# Fitting a helical minibinder to 2-dehydropantoate 2-reductase

How can one small protein cover both greasy and charged side chains? This site on 2-dehydropantoate 2-reductase, from the Pseudomonas syringae group, offers both. Burying hydrocarbon releases ordered water, whereas burying a polar group costs hydration that a new partner must repay.

Target sequence: MANLQQARWQKLVWNVPYNGLSALLQTSTSQLMTDPDSQALIQALMDEVVQGAQACGHALPPGFAQHLFTVTQSMPDYRPSMYHDLVEKRPLELEAIYARPLAAALAAGFNMPRVRALYQALAFIDRANRSANEE

Starting binder, 89 residues: EEDEIEFVNFKGAMKAVEEIFEEAEDEEEFKEEFDELVEEIEEKFEELAEETGDDEELKERIRKLLEDFLILMAIMKDDYLYEFERRRR

Computed backbone of the complex, before any changes:
Amino acid sequence: MANLQQARWQKLVWNVPYNGLSALLQTSTSQLMTDPDSQALIQALMDEVVQGAQACGHALPPGFAQHLFTVTQSMPDYRPSMYHDLVEKRPLELEAIYARPLAAALAAGFNMPRVRALYQALAFIDRANRSANEE
Amino acid sequence: EEDEIEFVNFKGAMKAVEEIFEEAEDEEEFKEEFDELVEEIEEKFEELAEETGDDEELKERIRKLLEDFLILMAIMKDDYLYEFERRRR
């Protein structure tokens, strides 16, 4: 259903940058929002997810990424679930948040290069953790 | 402008979600308490909108803030539910 897919893409606009960067950089959403370079990266990641959703036929409401960014600026300190997964060396939720959206967008003709770079960095950590746990 | 119209208690609402998560015995209790919190937030936004009287532009801003906040709340709900599942492994 288009409404279900649009809702999934809406959540990815937040989950991709905030779950991913908080885990990769080992910090909270409030800390990410205090730094201009991480803010710019977050906005660029959000824009790629918005364009990916549009390419897949699930265009998001105008201004959605900016509204979500603004509300997040008012949020208190928060550590998303992927941050905790990494700290606890649990498997990261990379399929749902990164691999599937990346594949869907690419199949529709749109590359999300910053999202892919973030995915690749997290996948390295996830594989390293899985190898250590299996030994 | 819209940046100056803040949900009076975003920080308090997120703190309440954290407390609900920490105190809930299971996913079902968390969902029930979370849904009650969302209803309380919706009621507070409606009260705020009613207090603006006939200022339709301000009422629209308040309703838009509620929509944005509910999206963030839904994201947080999913994130905390995922954590419940991970704790059970």
């Amino acid at each position: 259903m288009a409404n279900l897919q649009q809702a999934r893409w809406q959540k990815l606009v937040w989950n991709v940058p905030y779950n991913g960067l908080s885990a990769l950089l080992q910090t909270s959403t409030s800390q990410l929002m205090t730094d201009p370079d991480s803010q710019a990266l977050i906005q660029a990641l959000m824009d790629e997810v918005v364009q990916g959703a549009q390419a897949c036929g699930h265009a998001l409401p105008p201004g959605f990424a900016q509204h979500l960014f603004t509300v997040t600026q008012s949020m208190p300190d928060y550590r998303p679930s992927m941050y905790h997964d990494l700290v606890e060396k649990r498997p990261l939720e990379l399929e749902a948040i990164y691999a599937r959206p990346l594949a869907a967008a690419l199949a529709a003709g749109f590359n999300m290069p910053r999202v892919r770079a973030l995915y690749q960095a997290l996948a390295f950590i996830d594989r390293a953790n899985r190898s250590a746990n299996e030994e | 402008e819209e940046d100056e119209i803040e949900f009076v208690n975003f920080k308090g609402a997120m703190k309440a979600v954290e407390e609900i998560f920490e105190e809930a015995e299971d996913e079902e209790e968390f969902k029930e308490e979370f849904d009650e919190l969302v209803e309380e937030i919706e009621e507070k936004f409606e009260e705020l909108a009613e207090e603006t009287g006939d200022d339709e532009e301000l009422k629209e801003r308040i309703r838009k803030l509620l929509e944005d906040f509910l999206i963030l709340m839904a994201i947080m709900k999913d994130d905390y539910l995922y954590e419940f599942e991970r704790r059970r492994r």

The binder's third helix runs from target Phe64 and Val71, past Trp14, to the polar residues Ser81, Asp85 and Glu93. Its first helix lies near target Met75 and Pro76. All structures and effects described here are model predictions, untested by experiment.

Each mutant is compared with the working design, the best so far. Changed residues always belong to the binder.

## Val17Leu, Asp54Gly and Met76Arg

Leucine in place of Val17, glycine in place of Asp54 and arginine in place of Met76 appear to improve predicted binding. Positions 17 and 54 make no steady target contact before or after. On the third helix, Met76 lies against target Trp14 and Tyr78, while arginine keeps only Tyr78. Binder Ile75 also loses target Leu68. These contacts do not explain the gain. The mutant becomes the working design.

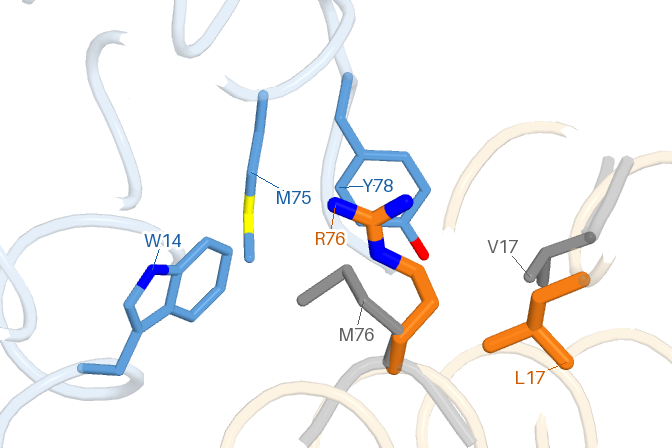
Met76Arg and Val17Leu with target Trp14, Met75 and Tyr78; old side chains are gray, new ones orange and target residues blue. Dashes in these pictures mark polar contacts in a single prediction; the text follows the consensus of the predictions, so the two can differ.

## Phe7Leu and Tyr82Lys

With leucine in place of Phe7 and lysine in place of Tyr82, the mutant is predicted to bind more avidly. Loop position 7 has no steady partner either way. Tyr82 touches target Ser81 and hydrogen-bonds to Asp85; lysine hydrogen-bonds to Ser81 and forms a salt bridge with Glu93. A positive charge plausibly suits this acidic corner, though its effect is not isolated. Both changes are kept.

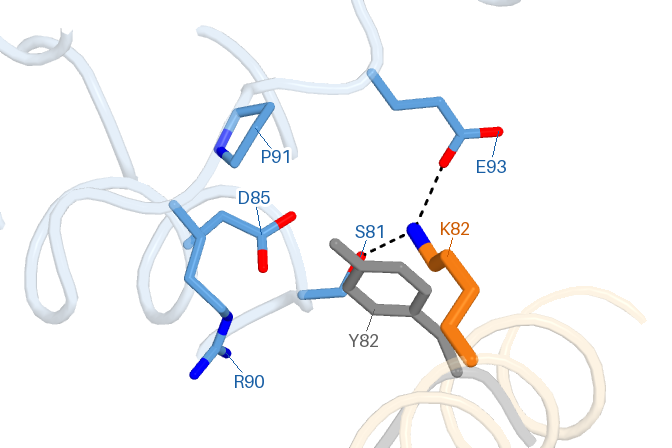
Tyr82Lys with target Ser81, Asp85, Arg90 and Glu93.

## Lys11Val, Asp79Tyr and Lys82Leu

Valine in place of Lys11, tyrosine in place of Asp79 and leucine in place of Lys82 merit a look, because they severely impair predicted binding. No reliable complex emerges. The changes remove the lysine resting on target Pro76, the carboxylate hydrogen-bonding to target Tyr78 and Ser81, and the charge paired with target Glu93. Any of these losses could matter, and the working design stands.

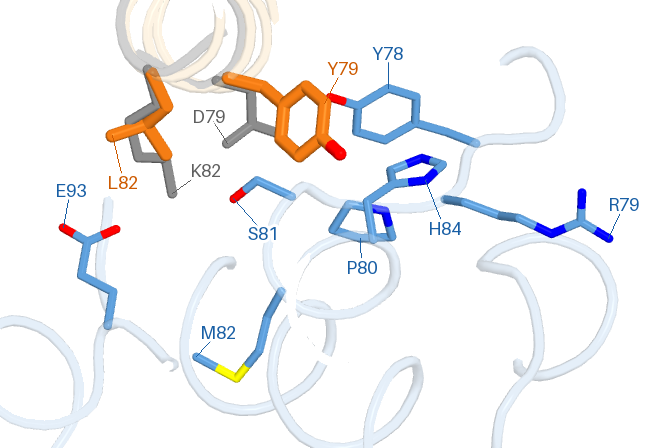
Asp79Tyr and Lys82Leu, overlaid on the earlier pose, with target Tyr78, Ser81 and Glu93.

## Phe10Tyr and Ile71Glu

With tyrosine in place of Phe10 and glutamate in place of Ile71, predicted affinity falls sharply and the pose becomes uncertain. Phe10, on the first helix, covers target Val71 and Met75; Ile71, on the third, meets target Gln10 and Phe64. Both changes bring polar groups to largely nonpolar contacts, probably at a desolvation cost. Neither is kept.

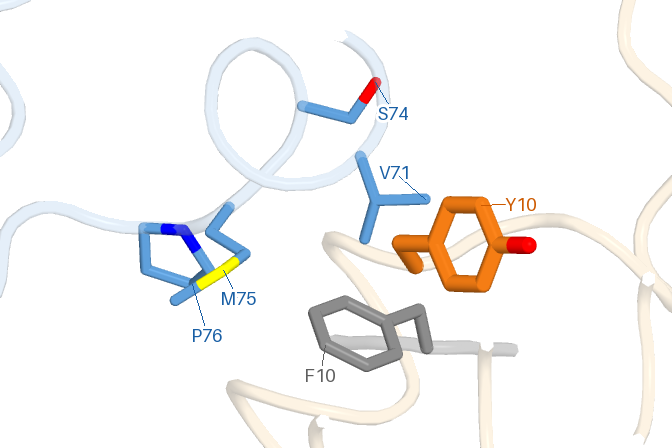
Phe10Tyr with target Val71, Ser74, Met75 and Pro76.

## Asp68Glu, Ile71Tyr and Asp79Val

Glutamate in place of Asp68, tyrosine in place of Ile71 and valine in place of Asp79 appear to weaken predicted binding greatly, leaving no dependable pose. Larger side chains may crowd target Val71 and Phe64, and valine cannot reproduce Asp79's side-chain hydrogen bonds. The mutant is dropped.

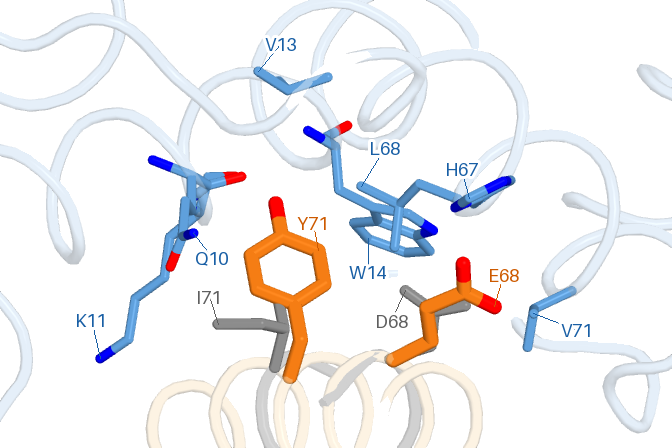
Ile71Tyr and Asp68Glu, overlaid on the earlier pose, with target Gln10, Trp14, His67 and Val71.

## Glu2Pro, Glu67Leu and Ala74Glu

The mutant with proline in place of Glu2, leucine in place of Glu67 and glutamate in place of Ala74 is expected to bind more avidly. Position 2 still lacks a steady contact. Leu67 reaches target Phe64, which the glutamate does not. Ala74 only grazes target Lys11, whereas Glu74 settles against it, as binder Ile71 now does too. Broader packing may explain the gain, and all three changes carry forward.

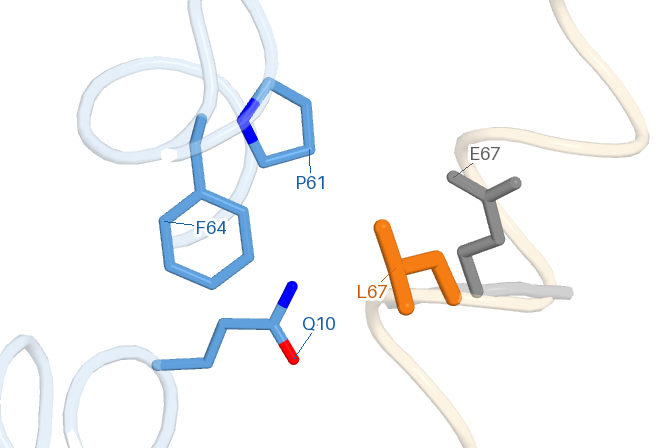
Glu67Leu with target Gln10, Pro61 and Phe64.

## Leu65Gln, Lys82Phe and Arg86Asp

Glutamine in place of Leu65, phenylalanine in place of Lys82 and aspartate in place of Arg86 deserve attention, because predicted binding suffers badly. The model cannot place this mutant reliably. Leu65 only brushes target Val71, but Lys82 and Arg86 form salt bridges with target Glu93 and Asp85. Removing one positive charge and reversing the other probably outweighs relief from repulsion by target Arg90. The working design stays.

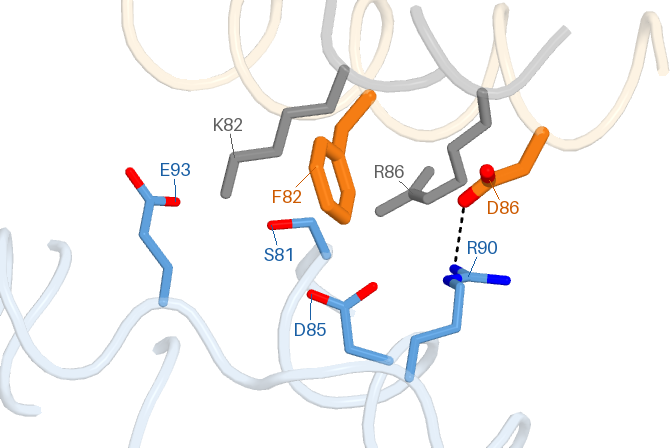
Arg86Asp and Lys82Phe with target Ser81, Asp85, Arg90 and Glu93.

## Leu37Phe

As a result of phenylalanine in place of Leu37, predicted affinity increases. This second-helix position makes no steady target contact with either side chain. Elsewhere, binder Met14 gains target Met75, while binder Leu67 and Leu72 lose target Phe64 and Val71, respectively. The ring may adjust how the binder's helices sit together, but the contacts give no clear explanation. Phe37 joins the working design.

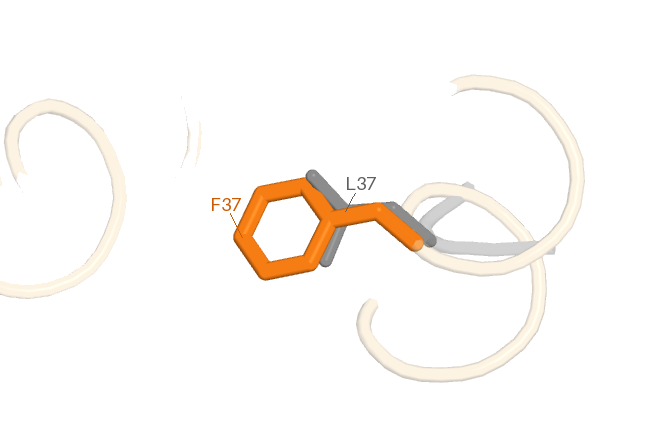
Leu37Phe, with no target residue near enough to draw.

## Phe10Leu and Arg76Met

Leucine in place of Phe10 and methionine in place of Arg76 appear to leave predicted binding about the same. Phe10 spans target Val71, Ser74 and Met75, but the smaller leucine keeps only Met75. Methionine at 76 retains target Tyr78 and adds Met75. Losses and gains may cancel, and the working design is unchanged.

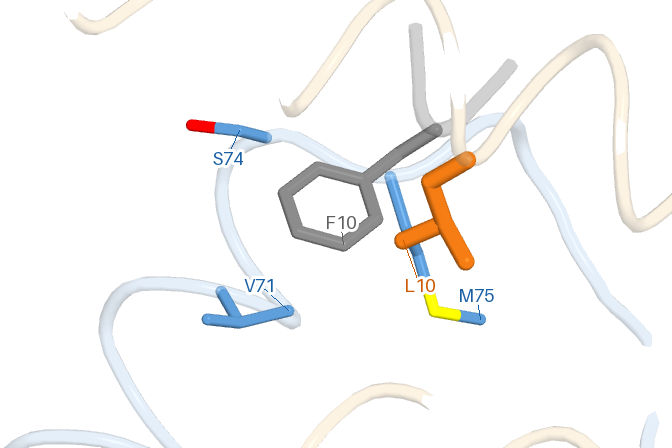
Phe10Leu with target Val71, Ser74 and Met75.

## Lys11Tyr, Leu72Ile and Ile75Phe

With tyrosine in place of Lys11, isoleucine in place of Leu72 and phenylalanine in place of Ile75, the mutant is predicted to bind far less avidly, with no trustworthy pose. Leu72 nestles among target Trp14, Leu68 and Met75, and Ile75 lies against target Lys11 and Trp14. Both positions stay hydrophobic, so shape may be at fault, although the change beside target Pro76 could also contribute. None is kept.

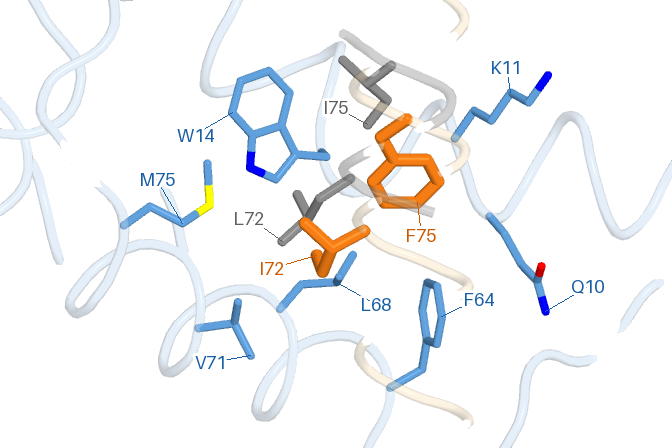
Leu72Ile and Ile75Phe with target Lys11, Trp14, Leu68 and Met75.

## Lys11Arg and Glu25Gly

Arginine in place of Lys11 and glycine in place of Glu25 are worth examining, because they impair predicted binding. Arginine preserves both the charge and the contact with target Pro76, and loop position 25 has no steady partner before or after. The contacts leave this decline unexplained, and the mutant is set aside.

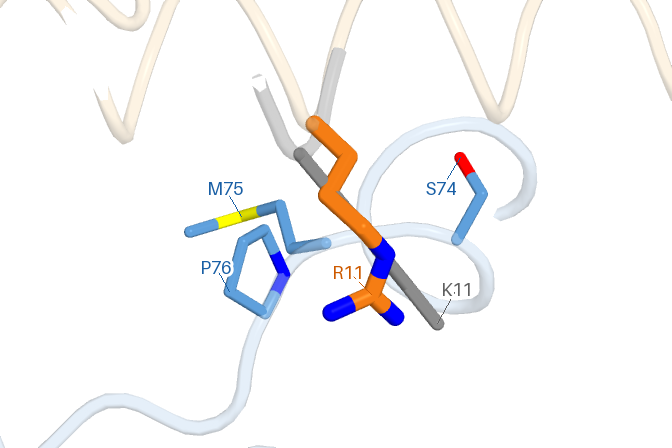
Lys11Arg with target Ser74, Met75 and Pro76.

## Ile75Glu

As a result of glutamate in place of Ile75, predicted affinity drops steeply, and no reliable pose remains. This lone change shows that position 75 matters. Isoleucine presses against target Trp14 and Lys11. A carboxylate might seem a good partner for that lysine, but losing hydrophobic packing and burying a charge probably cost more. Ile75 stays.

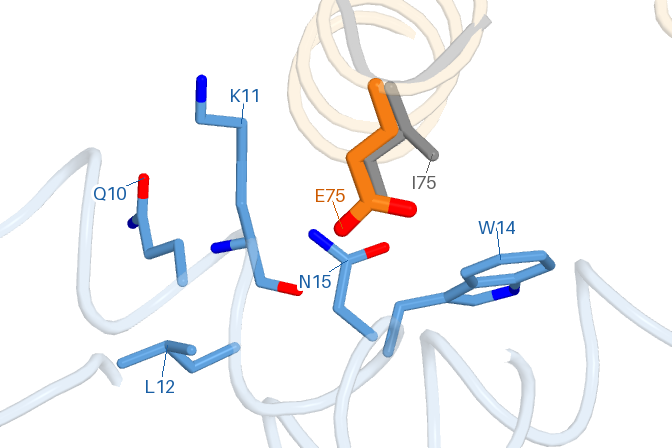
Ile75Glu, overlaid on the earlier pose, with target Gln10, Lys11, Trp14 and Asn15.

## Lys11Ile, Leu72Phe and Arg86Asp

Isoleucine in place of Lys11, phenylalanine in place of Leu72 and aspartate in place of Arg86 appear to damage predicted binding severely. The complex is too uncertain to read. Phenylalanine may overfill the space beside target Trp14, aspartate would repel target Asp85, and isoleucine shortens the reach toward target Pro76. These effects cannot be separated, and the changes are discarded.

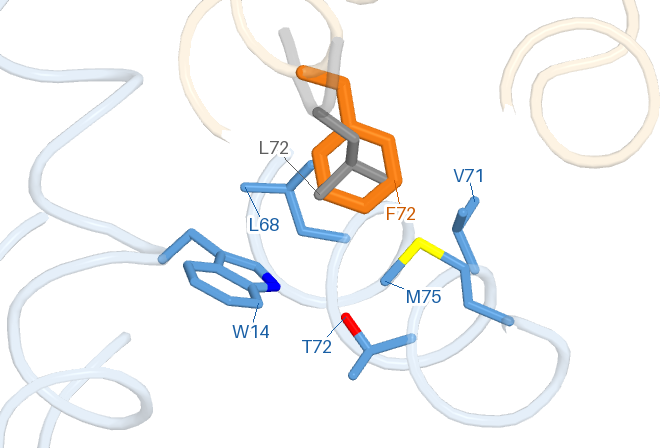
Leu72Phe with target Trp14, Leu68, Val71 and Met75.

## Asp68Asn, Leu72Ile and Asp79Glu

The mutant with asparagine in place of Asp68, isoleucine in place of Leu72 and glutamate in place of Asp79 is predicted to bind less avidly. Asn68 gives up the hydrogen bond to target His67 and the Val71 contact, gaining Phe64 and a hydrogen bond to the Leu68 backbone. Ile72 keeps leucine's partners. Glu79 retains its hydrogen bonds and adds one to target Asn19, while binder Lys82 slips off target Ser81. Extra contacts need not mean a better fit, and the working design stands.

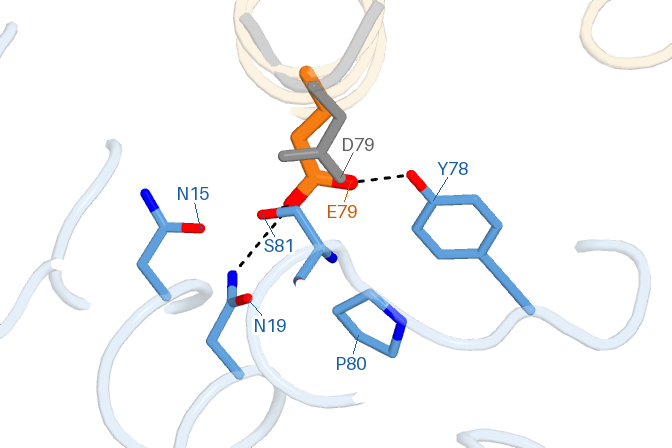
Asp79Glu with target Asn19, Tyr78, Pro80 and Ser81.

## Glu4Gln, Ile5Val and Ile75Tyr

Glutamine in place of Glu4, valine in place of Ile5 and tyrosine in place of Ile75 repay a look, because predicted binding deteriorates greatly, without a credible pose. The two loop residues only skim target His67, Thr70 and Ser74. The likelier cause is therefore the bulky ring replacing isoleucine against target Trp14 and Lys11. Nothing carries forward.

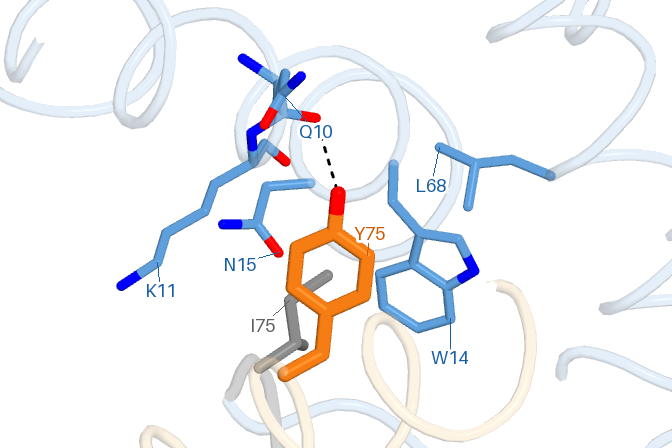
Ile75Tyr with target Gln10, Lys11, Trp14 and Leu68.

## Lys64Arg, Asp68Glu and Asp78Thr

With arginine in place of Lys64, glutamate in place of Asp68 and threonine in place of Asp78, predicted affinity decreases sharply and the placement is unreliable. Lys64 hardly meets the target. Lengthening Asp68 may disturb its hydrogen bond to target His67, and threonine cannot maintain Asp78's salt bridge with target Lys11. The mutant is dropped.

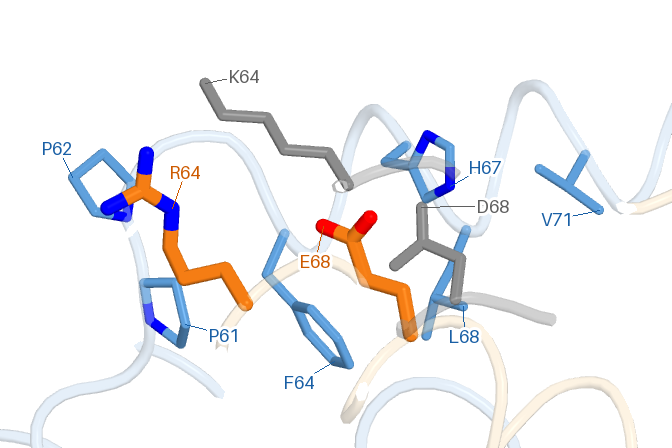
Asp68Glu and Lys64Arg with target Phe64, His67, Leu68 and Val71.

## Lys64Ser and Ile71His

Serine in place of Lys64 and histidine in place of Ile71 appear to impair predicted binding greatly. Serine, like lysine, only grazes target His67. Histidine keeps target Gln10 and Phe64 but loses Lys11, and binder Asp68 loses target Leu68. A flat, polar ring probably fills this space less well than branched hydrocarbon. Neither change is kept.

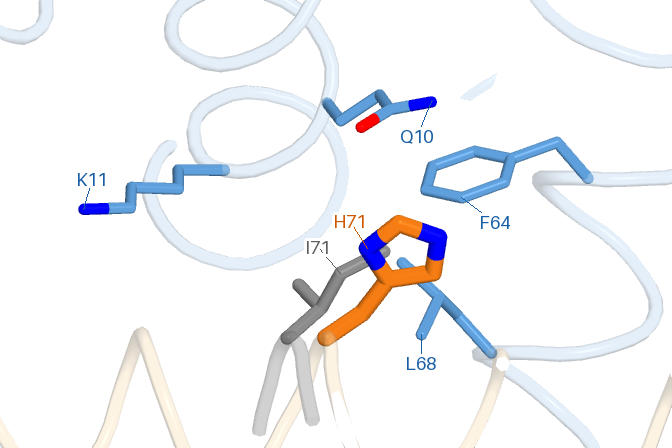
Ile71His with target Gln10, Lys11, Phe64 and Leu68.

## Asp68Trp and Asp79Met

The mutant with tryptophan in place of Asp68 and methionine in place of Asp79 is expected to bind far less avidly, and its pose is unresolved. Both carboxylates hydrogen-bond to the target, Asp68 to His67 and Asp79 to Tyr78 and Ser81. Larger, greasier side chains probably cannot replace those interactions, so the aspartates stay.

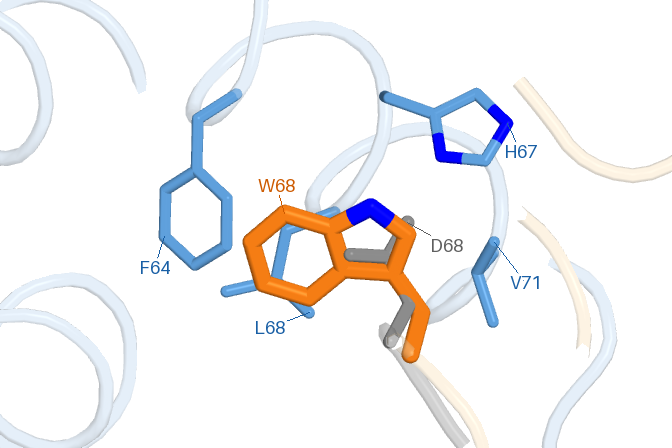
Asp68Trp, overlaid on the earlier pose, with target Phe64, His67, Leu68 and Val71.

## Ile5Leu, Arg76Trp and Asp79Ile

Leucine in place of Ile5, tryptophan in place of Arg76 and isoleucine in place of Asp79 are worth a look, because they greatly weaken predicted binding. No dependable complex results. Position 5 is peripheral, but tryptophan may crowd target Tyr78, and isoleucine removes the carboxylate that engages target Tyr78 and Ser81. The working design stands.

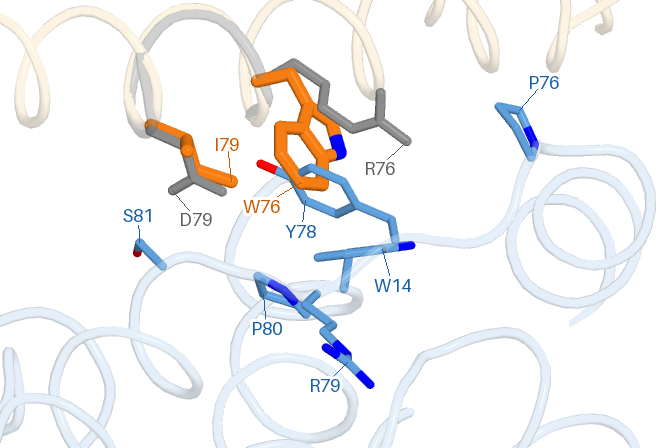
Asp79Ile and Arg76Trp, overlaid on the earlier pose, with target Trp14, Tyr78, Pro80 and Ser81.

## What the target wants from a binder

The best design is the one reached with phenylalanine in place of Leu37. It also carries Pro2, Leu7, Leu17, Gly54, Leu67, Glu74, Arg76 and Lys82. Its modelled interface is confident, and its predicted binding is far better than that of the starting binder.

Final sequence: EPDEIELVNFKGAMKALEEIFEEAEDEEEFKEEFDEFVEEIEEKFEELAEETGGDEELKERIRKLLLDFLILMEIRKDDYLKEFERRRR

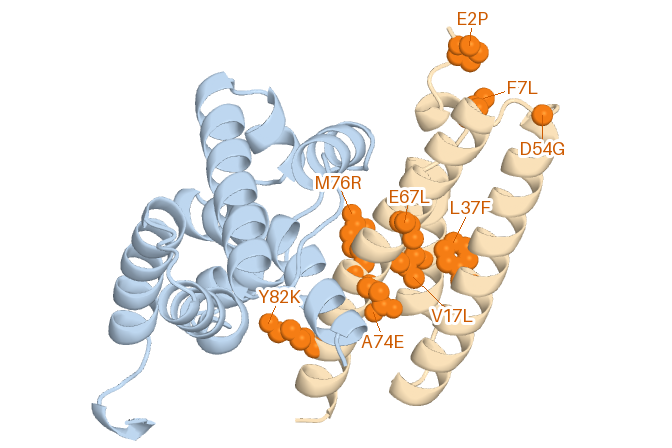
The final complex, with the target pale blue, the binder pale orange and side chains that differ from the start as orange spheres.

The predictions favor branched aliphatic side chains at binder positions 71, 72 and 75, against target Phe64, Leu68, Trp14 and the stem of Lys11. Binder Phe10 and Met14 extend this nonpolar cover over target Met75, with binder Lys11 beside target Pro76.

Around that core, they favor short carboxylates on the binder: Asp68 for target His67, Asp78 for target Lys11, and Asp79 for target Tyr78 and Ser81. Positive charges at binder positions 82 and 86 complement target Asp85 and Glu93.

The predictions argue against rings or negative charges at positions 71 and 75, hydrophobic replacements for Asp79, and removal of the positive charges at 82 and 86. Most of this evidence comes from combined changes; among these warnings, only glutamate at 75 is tested alone.